# Fitting a nanobody to a DUF7344 protein

The target is a DUF7344 domain-containing protein from Natrialbaceae, possibly just one domain of it. All structures and binding changes here are computational predictions, not observations.

Target sequence: MLPLVSEPESLSTLQSTPATETDPATDLLADQQRRTVLEYLVEHDRPVSLVELAEYVTLEQRGHPSGALAATGDALLGTRRRVQLSLRHVHLPALAAADAIDFDVDTNTISLREIGAELLIRR

Starting nanobody: QVQLVESGGGLVQAGGSLRLSCAASGYPFDRLLIGWFRQAPGKEREGVAAMTSGNGRALYADSVKGRFTISRDKGKNTVYLQMDSLKPEDTATYYCAAYPLRSSDDDRNHWGQGTQVTVSS

Computed backbone of the complex, before any changes:
């Protein structure tokens, strides 16, 4: 049954094609939300909470309606909660695995590492 | 459009010091993420240090922590890389690069032309 949108998180299709990447930075930052996270951390010189990041990423999403996955005028549809879940379970772990950030799971705070800044600059 | 001019490279003995400069123009300095990269012949280009010019947060690659210091002079729109305790392994072309924050133009990823640092034994 589930070929259609059985997984609403078919956003995973955004990274289903492993492209002929020779540069891991290009692959990691192909995702807009991961780029937005790193830019926010660059502008803030303190650990940032997951909630604060989710709010910021959600606001950036609303500012780019043409970039939505054909979402039709429902920018409030649990978007902050979905963004926070994606950050917590997909995007922040991916950034942490690349050593681009430190994610403190006890305080749910995120800090930028040099590799994260490097990834933005070379992108 | 961001313009970057590097200077300060040269030949130095192991254990010596050099200071690289990167003068930036064409974009508000406090909105530039500026970093130093290096590339030795036959090697991949690697990040060395980065600093936001606004809040002055300094970040370093592990290989240079404790030996290199990134700093800035906002009055001169310039970022510096002070390199101390230099080793032959630090020999490379050093590049300054910048990422303009909050820009949606195609003015991303601006690189200088590079300055050579050679550390002799």
């Amino acid at each position: 049954m589930l070929p259609l949108v059985s997984e609403p998180e078919s956003l995973s299709t955004l990274q289903s094609t492993p492209a002929t990447e020779t540069d891991p930075a290009t692959d990691l930052l192909a995702d807009q939300q991961r780029r937005t996270v790193l830019e926010y951390l660059v502008e803030h010189d303190r650990p940032v909470s997951l909630v604060e990041l989710a709010e910021y990423v959600t606001l950036e999403q609303r500012g780019h309606p043409s970039g939505a996955l054909a979402a039709t005028g429902d920018a409030l549809l649990g978007t902050r909660r979905r963004v926070q879940l994606s950050l917590r379970h997909v995007h922040l772990p991916a950034l942490a695995a690349a050593d681009a950030i430190d994610f403190d799971v006890d305080t749910n705070t995120i800090s930028l590492r040099e590799i994260g800044a490097e990834l933005l600059i070379r992108r | 459009q961001v313009q970057l001019v590097e200077s300060g490279g040269g030949l130095v003995q192991a254990g010596g010091s050099l200071r690289l400069s990167c003068a930036a123009s064409g974009y508000p300095f406090d909105r530039l993420l500026i970093g130093w990269f290096r590339q030795a012949p036959g090697k991949e280009r690697e990040g060395v240090a980065a600093m936001t010019s606004g809040n002055g947060r300094a970040l370093y690659a592990d290989s240079v922590k404790g030996r290199f210091t990134i700093s800035r002079d906002k009055g001169k729109n310039t970022v510096y890389l002070q390199m101390d305790s230099l080793k032959p392994e630090d020999t490379a072309t050093y590049y300054c690069a910048a990422y303009p924050l909050r820009s949606s133009d195609d003015d991303r990823n601006h690189w200088g032309q590079g300055t050579q640092v050679t550390v002799s034994s």

Numbering runs sequentially along each chain, without an antibody scheme. Mutations always belong to the binder.

The nanobody sits against two target helices and nearby loops. Its Leu33 (CDR1) meets the target's nonpolar Val42, Ala117, Leu120 and Ile121, while framework Phe37 covers target Glu118, Ile121 and Arg122. CDR2 reaches target His44, Asp45 and Leu112, and CDR3 engages target Glu39, Glu43 and Arg123. This design is the first lead.

## Round 1

The predicted outcome of p.Leu33Val, p.Ala50Thr and p.Thr52Glu is a large loss of engagement. No reliable pose emerges. Valine shortens a nonpolar contact, while in CDR2 threonine adds polarity near target Ile121 and glutamate puts charge beside target Val42. Any could be responsible.

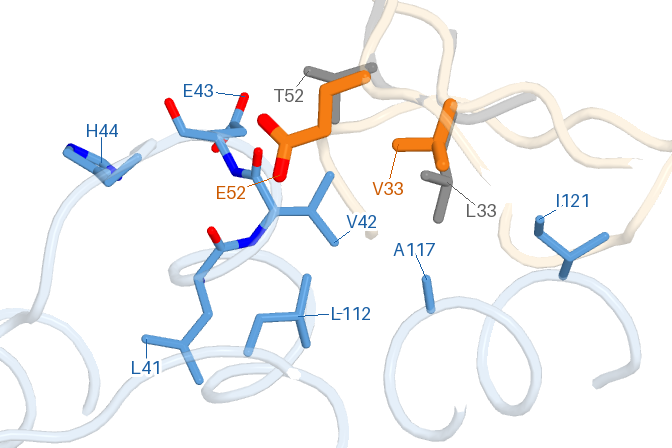
Mutations p.Leu33Val and p.Thr52Glu, overlaid on the earlier pose near target Val42 and Ile121, with old side chains gray, new ones orange and target residues blue. Each close-up shows one of several predicted models, with close polar atoms joined by dashes; the description keeps to bonds found in a majority of the models.

## Round 2

With p.Ala50Val and p.Arg57Phe, modelled binding stays about where it was. Valine rests more fully against target Ala117. In CDR2, phenylalanine gives up arginine's hydrogen bond to the target's His44 backbone but reaches target Leu112, perhaps an even trade. Neither is kept.

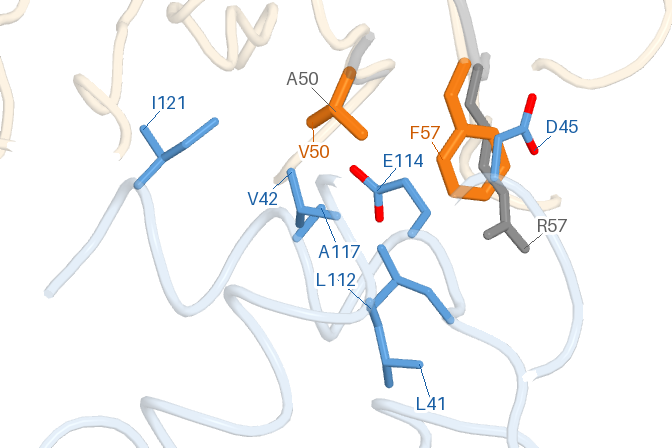
Mutations p.Arg57Phe and p.Ala50Val with target Asp45, Leu112 and Ala117.

## Round 3

Apply p.Tyr99Asp, p.Leu101Phe and p.Asn109Phe in CDR3, and predicted binding falls sharply. The placement becomes uncertain. Tyr99 normally hydrogen-bonds to target Glu39 and covers target Leu120 and Ile121; aspartate would offer little cover and a repelling charge. The phenylalanines may also contribute.

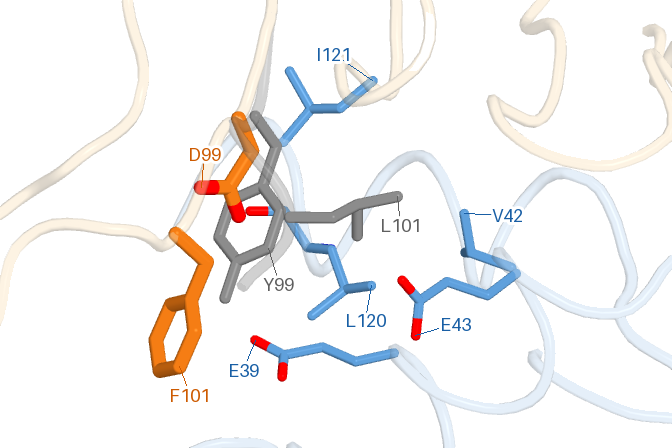
Mutations p.Tyr99Asp and p.Leu101Phe, overlaid on the earlier pose near target Glu39 and Val42.

## Round 4

Next come p.Leu33Tyr and p.Arg57Tyr. The predicted call: much weaker binding. Without a dependable pose, we can only suspect that tyrosine is too bulky for leucine's place between target Val42 and Ile121.

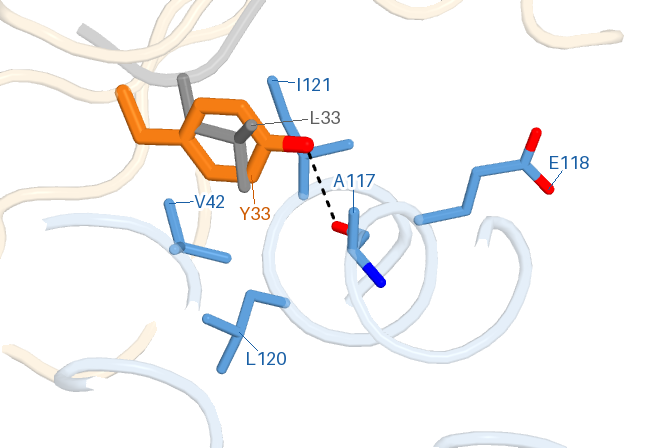
Mutation p.Leu33Tyr with target Val42, Ala117, Leu120 and Ile121.

## Round 5

The computed outcome of p.Arg102Lys is essentially no change. Lysine preserves this CDR3 position's salt bridge to target Glu43, so either cation seems to serve. The current lead stands.

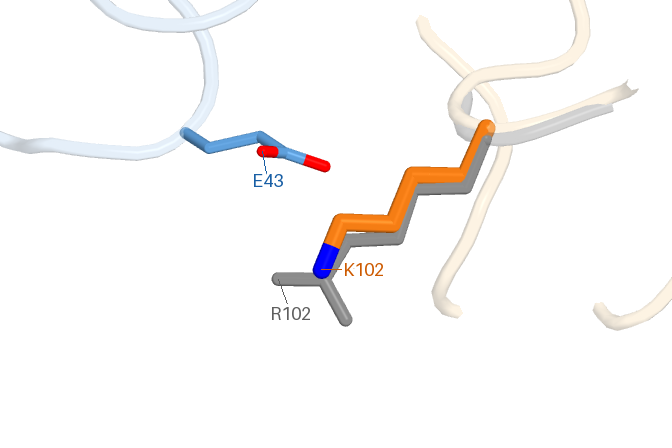
Mutation p.Arg102Lys with target Glu43.

## Round 6

When it comes to p.Asn55Lys, p.Leu59Tyr and p.Asn109Tyr, predicted binding gets much worse. No credible pose remains. The tyrosines replace a leucine lying against target Leu112 and Glu114 and an asparagine bonded to the target's Arg123 backbone. Crowding is possible, but unproven.

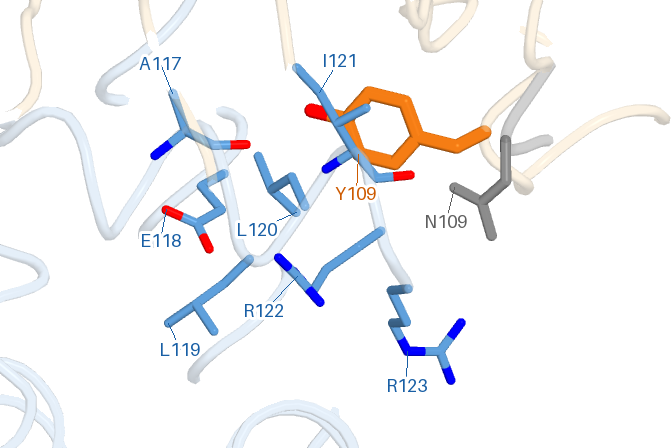
Mutation p.Asn109Tyr, overlaid on the earlier pose near target Ile121 and Arg123.

## Round 7

If p.Thr52Ala and p.Arg57Phe are applied, binding is expected to rise. Alanine only grazes target Val42, while the ring spreads across target Val42, His44, Asp45 and Leu112. Phe57 brought no gain alongside Val50 in round 2, so the smaller neighbour may help it settle. Both enter the current lead.

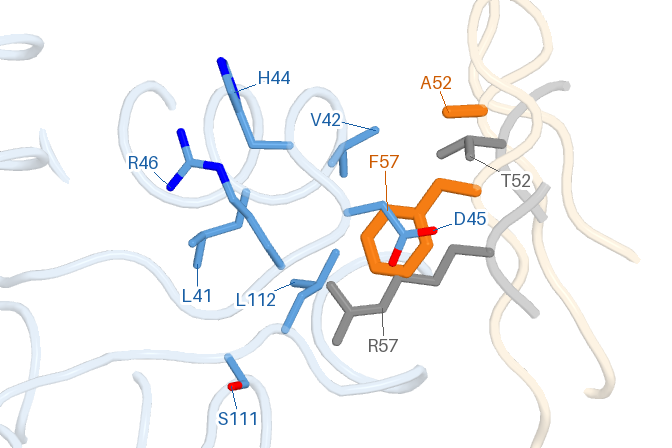
Mutations p.Arg57Phe and p.Thr52Ala with target Val42, His44, Asp45 and Leu112.

## Round 8

For p.Leu33Trp and p.Ala50Val, the prediction is greatly reduced binding. The model finds no convincing pose. Val50 was tolerated in round 2, so suspicion falls on tryptophan overfilling leucine's nonpolar site.

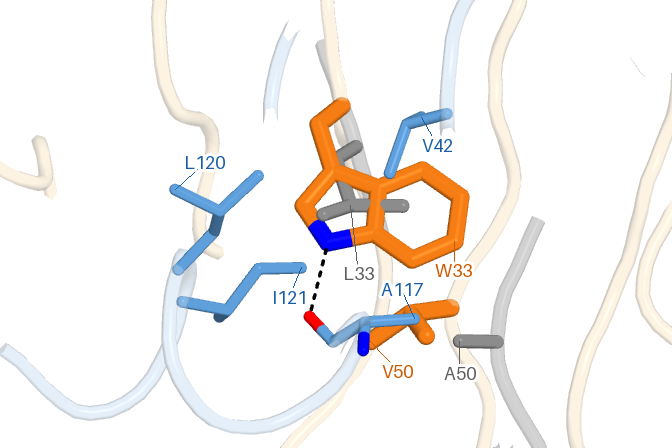
Mutations p.Leu33Trp and p.Ala50Val with target Val42, Ala117 and Ile121.

## Round 9

The modelled result of p.Ala50Tyr, p.Leu59Ile and p.Ala97Phe is a large loss. Tyr50 hydrogen-bonds to target Glu118 and Phe97 (CDR3) leans on target Ile121, but the binder shifts. Position 59 loses target Leu112 and Arg113, and Leu33 loses target Val42, Ala117 and Leu120. New contacts apparently cannot repay that displacement.

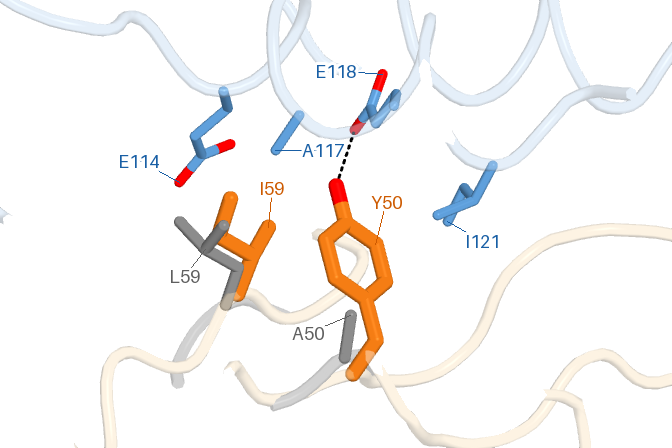
Mutations p.Leu59Ile and p.Ala50Tyr near target Glu114 and Glu118, with the old binder overlaid on the new pose.

## Round 10

With p.Leu33Ala, p.Ala52Pro and p.Leu59Phe, computed binding gets far worse. No trustworthy pose shows why. Alanine would strip away most of Leu33's nonpolar surface, while proline constrains CDR2 and phenylalanine adds bulk near target Leu112.

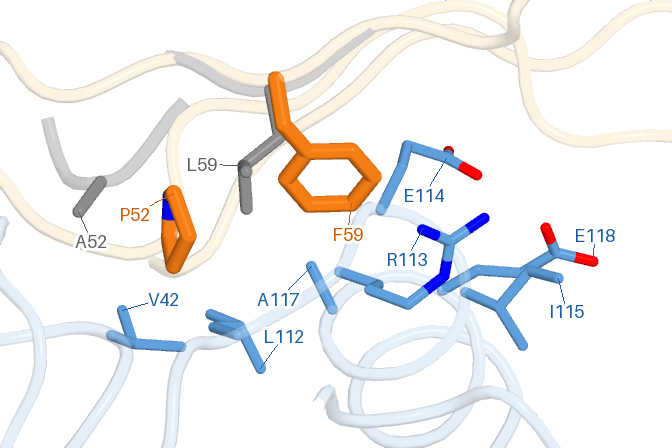
Mutations p.Leu59Phe and p.Ala52Pro, overlaid on the earlier pose near target Val42 and Leu112.

## Round 11

Introduce p.Ala50Tyr, p.Gly54Arg and p.Asn109Thr, and predicted binding goes up. Where alanine made only glancing contact, tyrosine lies along target Glu114, Ala117 and Ile121 and hydrogen-bonds to target Glu118. Arg54 (CDR2) brushes target Glu43, and Thr109 retains the bond to the target's Ile121 backbone that asparagine makes in the current lead.

Tyrosine is a plausible contributor, though it is not isolated and round 9 shows that its partners matter. All three carry forward.

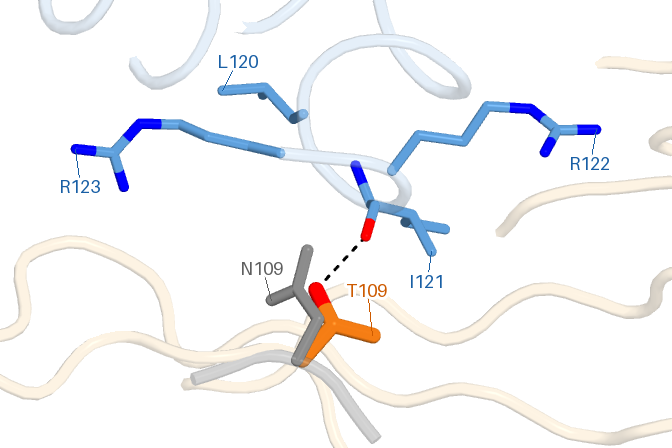
Mutation p.Asn109Thr with target Leu120, Ile121 and Arg122.

## Round 12

Consider p.Phe57His. The predicted call: little effect on binding. Histidine exchanges the ring's contacts with target His44 and Leu112 for hydrogen bonds to target Asp45 and the Val42 backbone. Polar bonding seems to offset lost packing, and Phe57 stays.

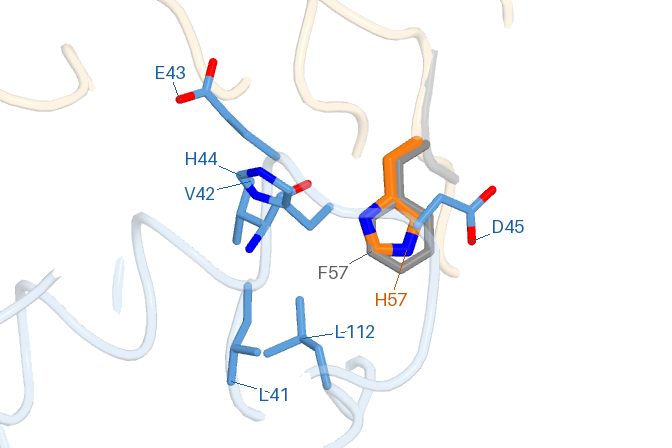
Mutation p.Phe57His with target Val42, Asp45 and Leu112.

## Round 13

The expected outcome of p.Ala52Arg, p.Leu59Phe and p.Asp107Tyr is a steep loss. Arg52 still touches target Val42, but Phe59 misses target Leu112, and Tyr107 (CDR3) forfeits aspartate's salt bridge to target Arg123. Tyr50 also leaves target Glu114 and Ala117, suggesting a poorer overall fit.

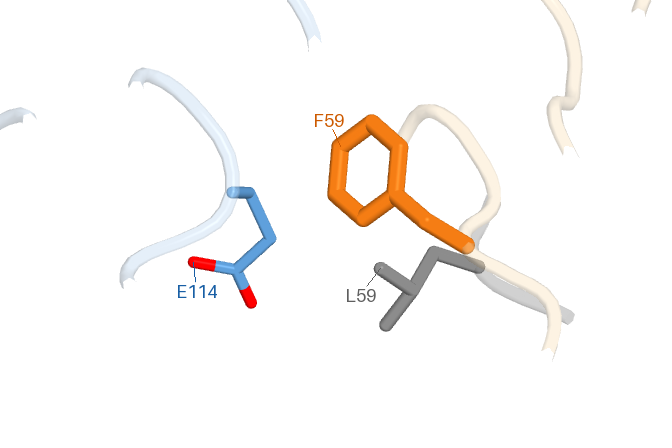
Mutation p.Leu59Phe near target Glu114, with the old binder overlaid on the new pose.

## Round 14

As for p.Pro100Ile, modelled binding gets better. This CDR3 proline had no steady contact, and isoleucine scarcely reaches target Glu39. However, Tyr99 gains a hydrogen bond to target Arg35, and Leu59 regains target Arg113. Removing proline's backbone constraint may let the loop settle. This becomes the current lead.

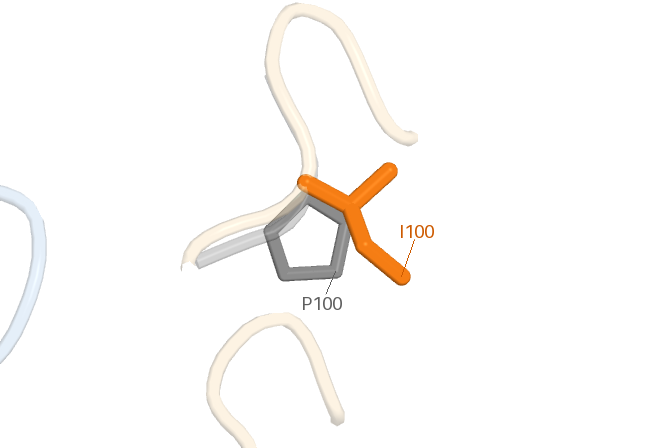
Mutation p.Pro100Ile, with no target residue close enough to draw.

## Round 15

If p.Arg102His is applied, predicted binding stays roughly flat. Histidine replaces the salt bridge to target Glu43 with hydrogen bonds to target Glu39 and Glu43, so a full positive charge appears dispensable. Arg102 remains.

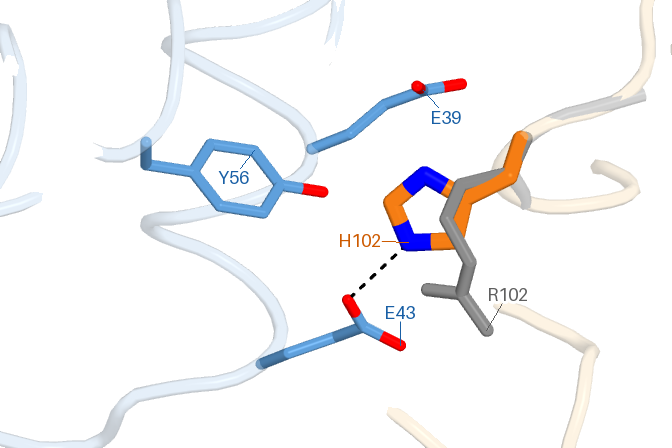
Mutation p.Arg102His with target Glu39, Glu43 and Tyr56.

## Round 16

For p.Gly35Leu, p.Tyr50Ser and p.Leu101Ile, the computed verdict is far weaker binding. The pose is unresolved. Serine would give up tyrosine's broad cover, leucine in CDR1 might crowd target Ile121, and isoleucine reshapes the contact with target Val42.

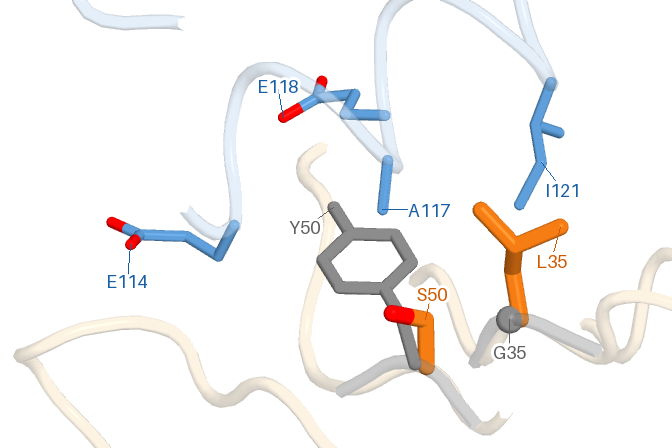
Mutations p.Tyr50Ser and p.Gly35Leu, overlaid on the earlier pose near target Glu118 and Ile121.

## Round 17

The predicted result of p.Phe57Tyr, p.Tyr99Leu and p.Arg102Lys is a loss. Leu99 keeps the nonpolar contacts but cannot hydrogen-bond to target Arg35 and Glu39. Tyr57 loses target Leu112, and Lys102 trades target Glu43 for Tyr56. Lysine alone was neutral earlier, which points tentatively to the other two mutations.

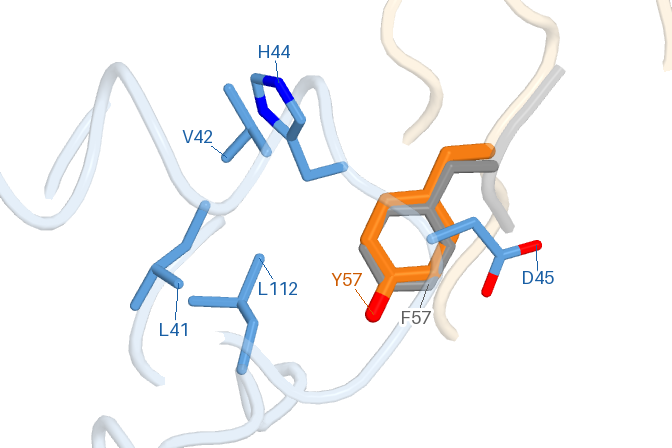
Mutation p.Phe57Tyr with target Val42, His44 and Leu112.

## Round 18

With p.Leu33Arg, p.Ile34Thr and p.Leu101Phe, expected binding gets much worse. The binder shifts: Arg33 leaves the nonpolar patch for a salt bridge with target Glu39, Thr34 (CDR1) loses a faint contact with target Ile121, and Phe101 moves to target Gln32 and Gln61. The new bridge seems a poor exchange for the original packing.

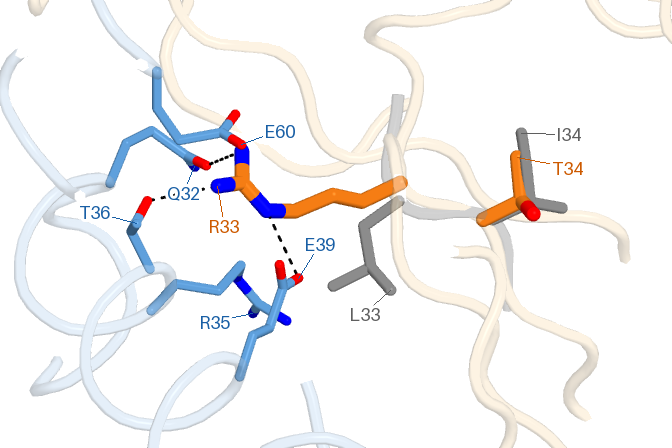
Mutations p.Leu33Arg and p.Ile34Thr near target Arg35 and Glu39, with the old binder overlaid on the new pose.

## What this target wants

The best design is the lead from round 14, carrying p.Ala50Tyr, p.Thr52Ala, p.Gly54Arg, p.Arg57Phe, p.Pro100Ile and p.Asn109Thr. It is predicted to bind far better than the start, with a confidently modelled interface.

Final sequence: QVQLVESGGGLVQAGGSLRLSCAASGYPFDRLLIGWFRQAPGKEREGVAYMASRNGFALYADSVKGRFTISRDKGKNTVYLQMDSLKPEDTATYYCAAYILRSSDDDRTHWGQGTQVTVSS

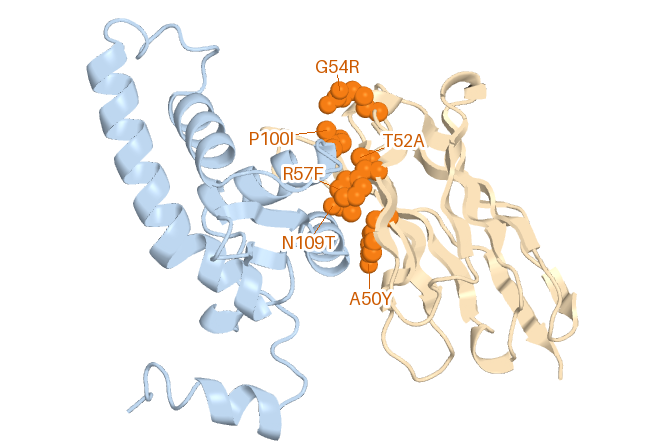
The final complex, with the target pale blue, the binder pale orange and side chains that differ from the start as orange spheres.

The predictions favor covering target Val42, Ala117, Leu120 and Ile121 with a medium-sized aliphatic side chain, binder Leu33, supported by Phe37 and Leu101. Beside it, binder Tyr50 and Tyr99 combine packing with hydrogen bonds, the first to target Glu118 and the second to target Arg35 and Glu39.

In CDR2, they favor small Ala52, phenylalanine or histidine at 57, and Leu59 against target Leu112. In CDR3, they prefer isoleucine to proline at 100 and accept threonine at 109. Target Glu43 forms salt bridges with binder Arg54 and Arg102, though lysine or histidine can serve at 102.

The predictions discourage replacing binder Leu33, Leu59, Tyr99 or Leu101, or putting an aromatic ring at 109. These changes were tried only in combinations, so their individual costs remain uncertain. Above all, the models disfavor new contacts that come at the expense of the nonpolar core.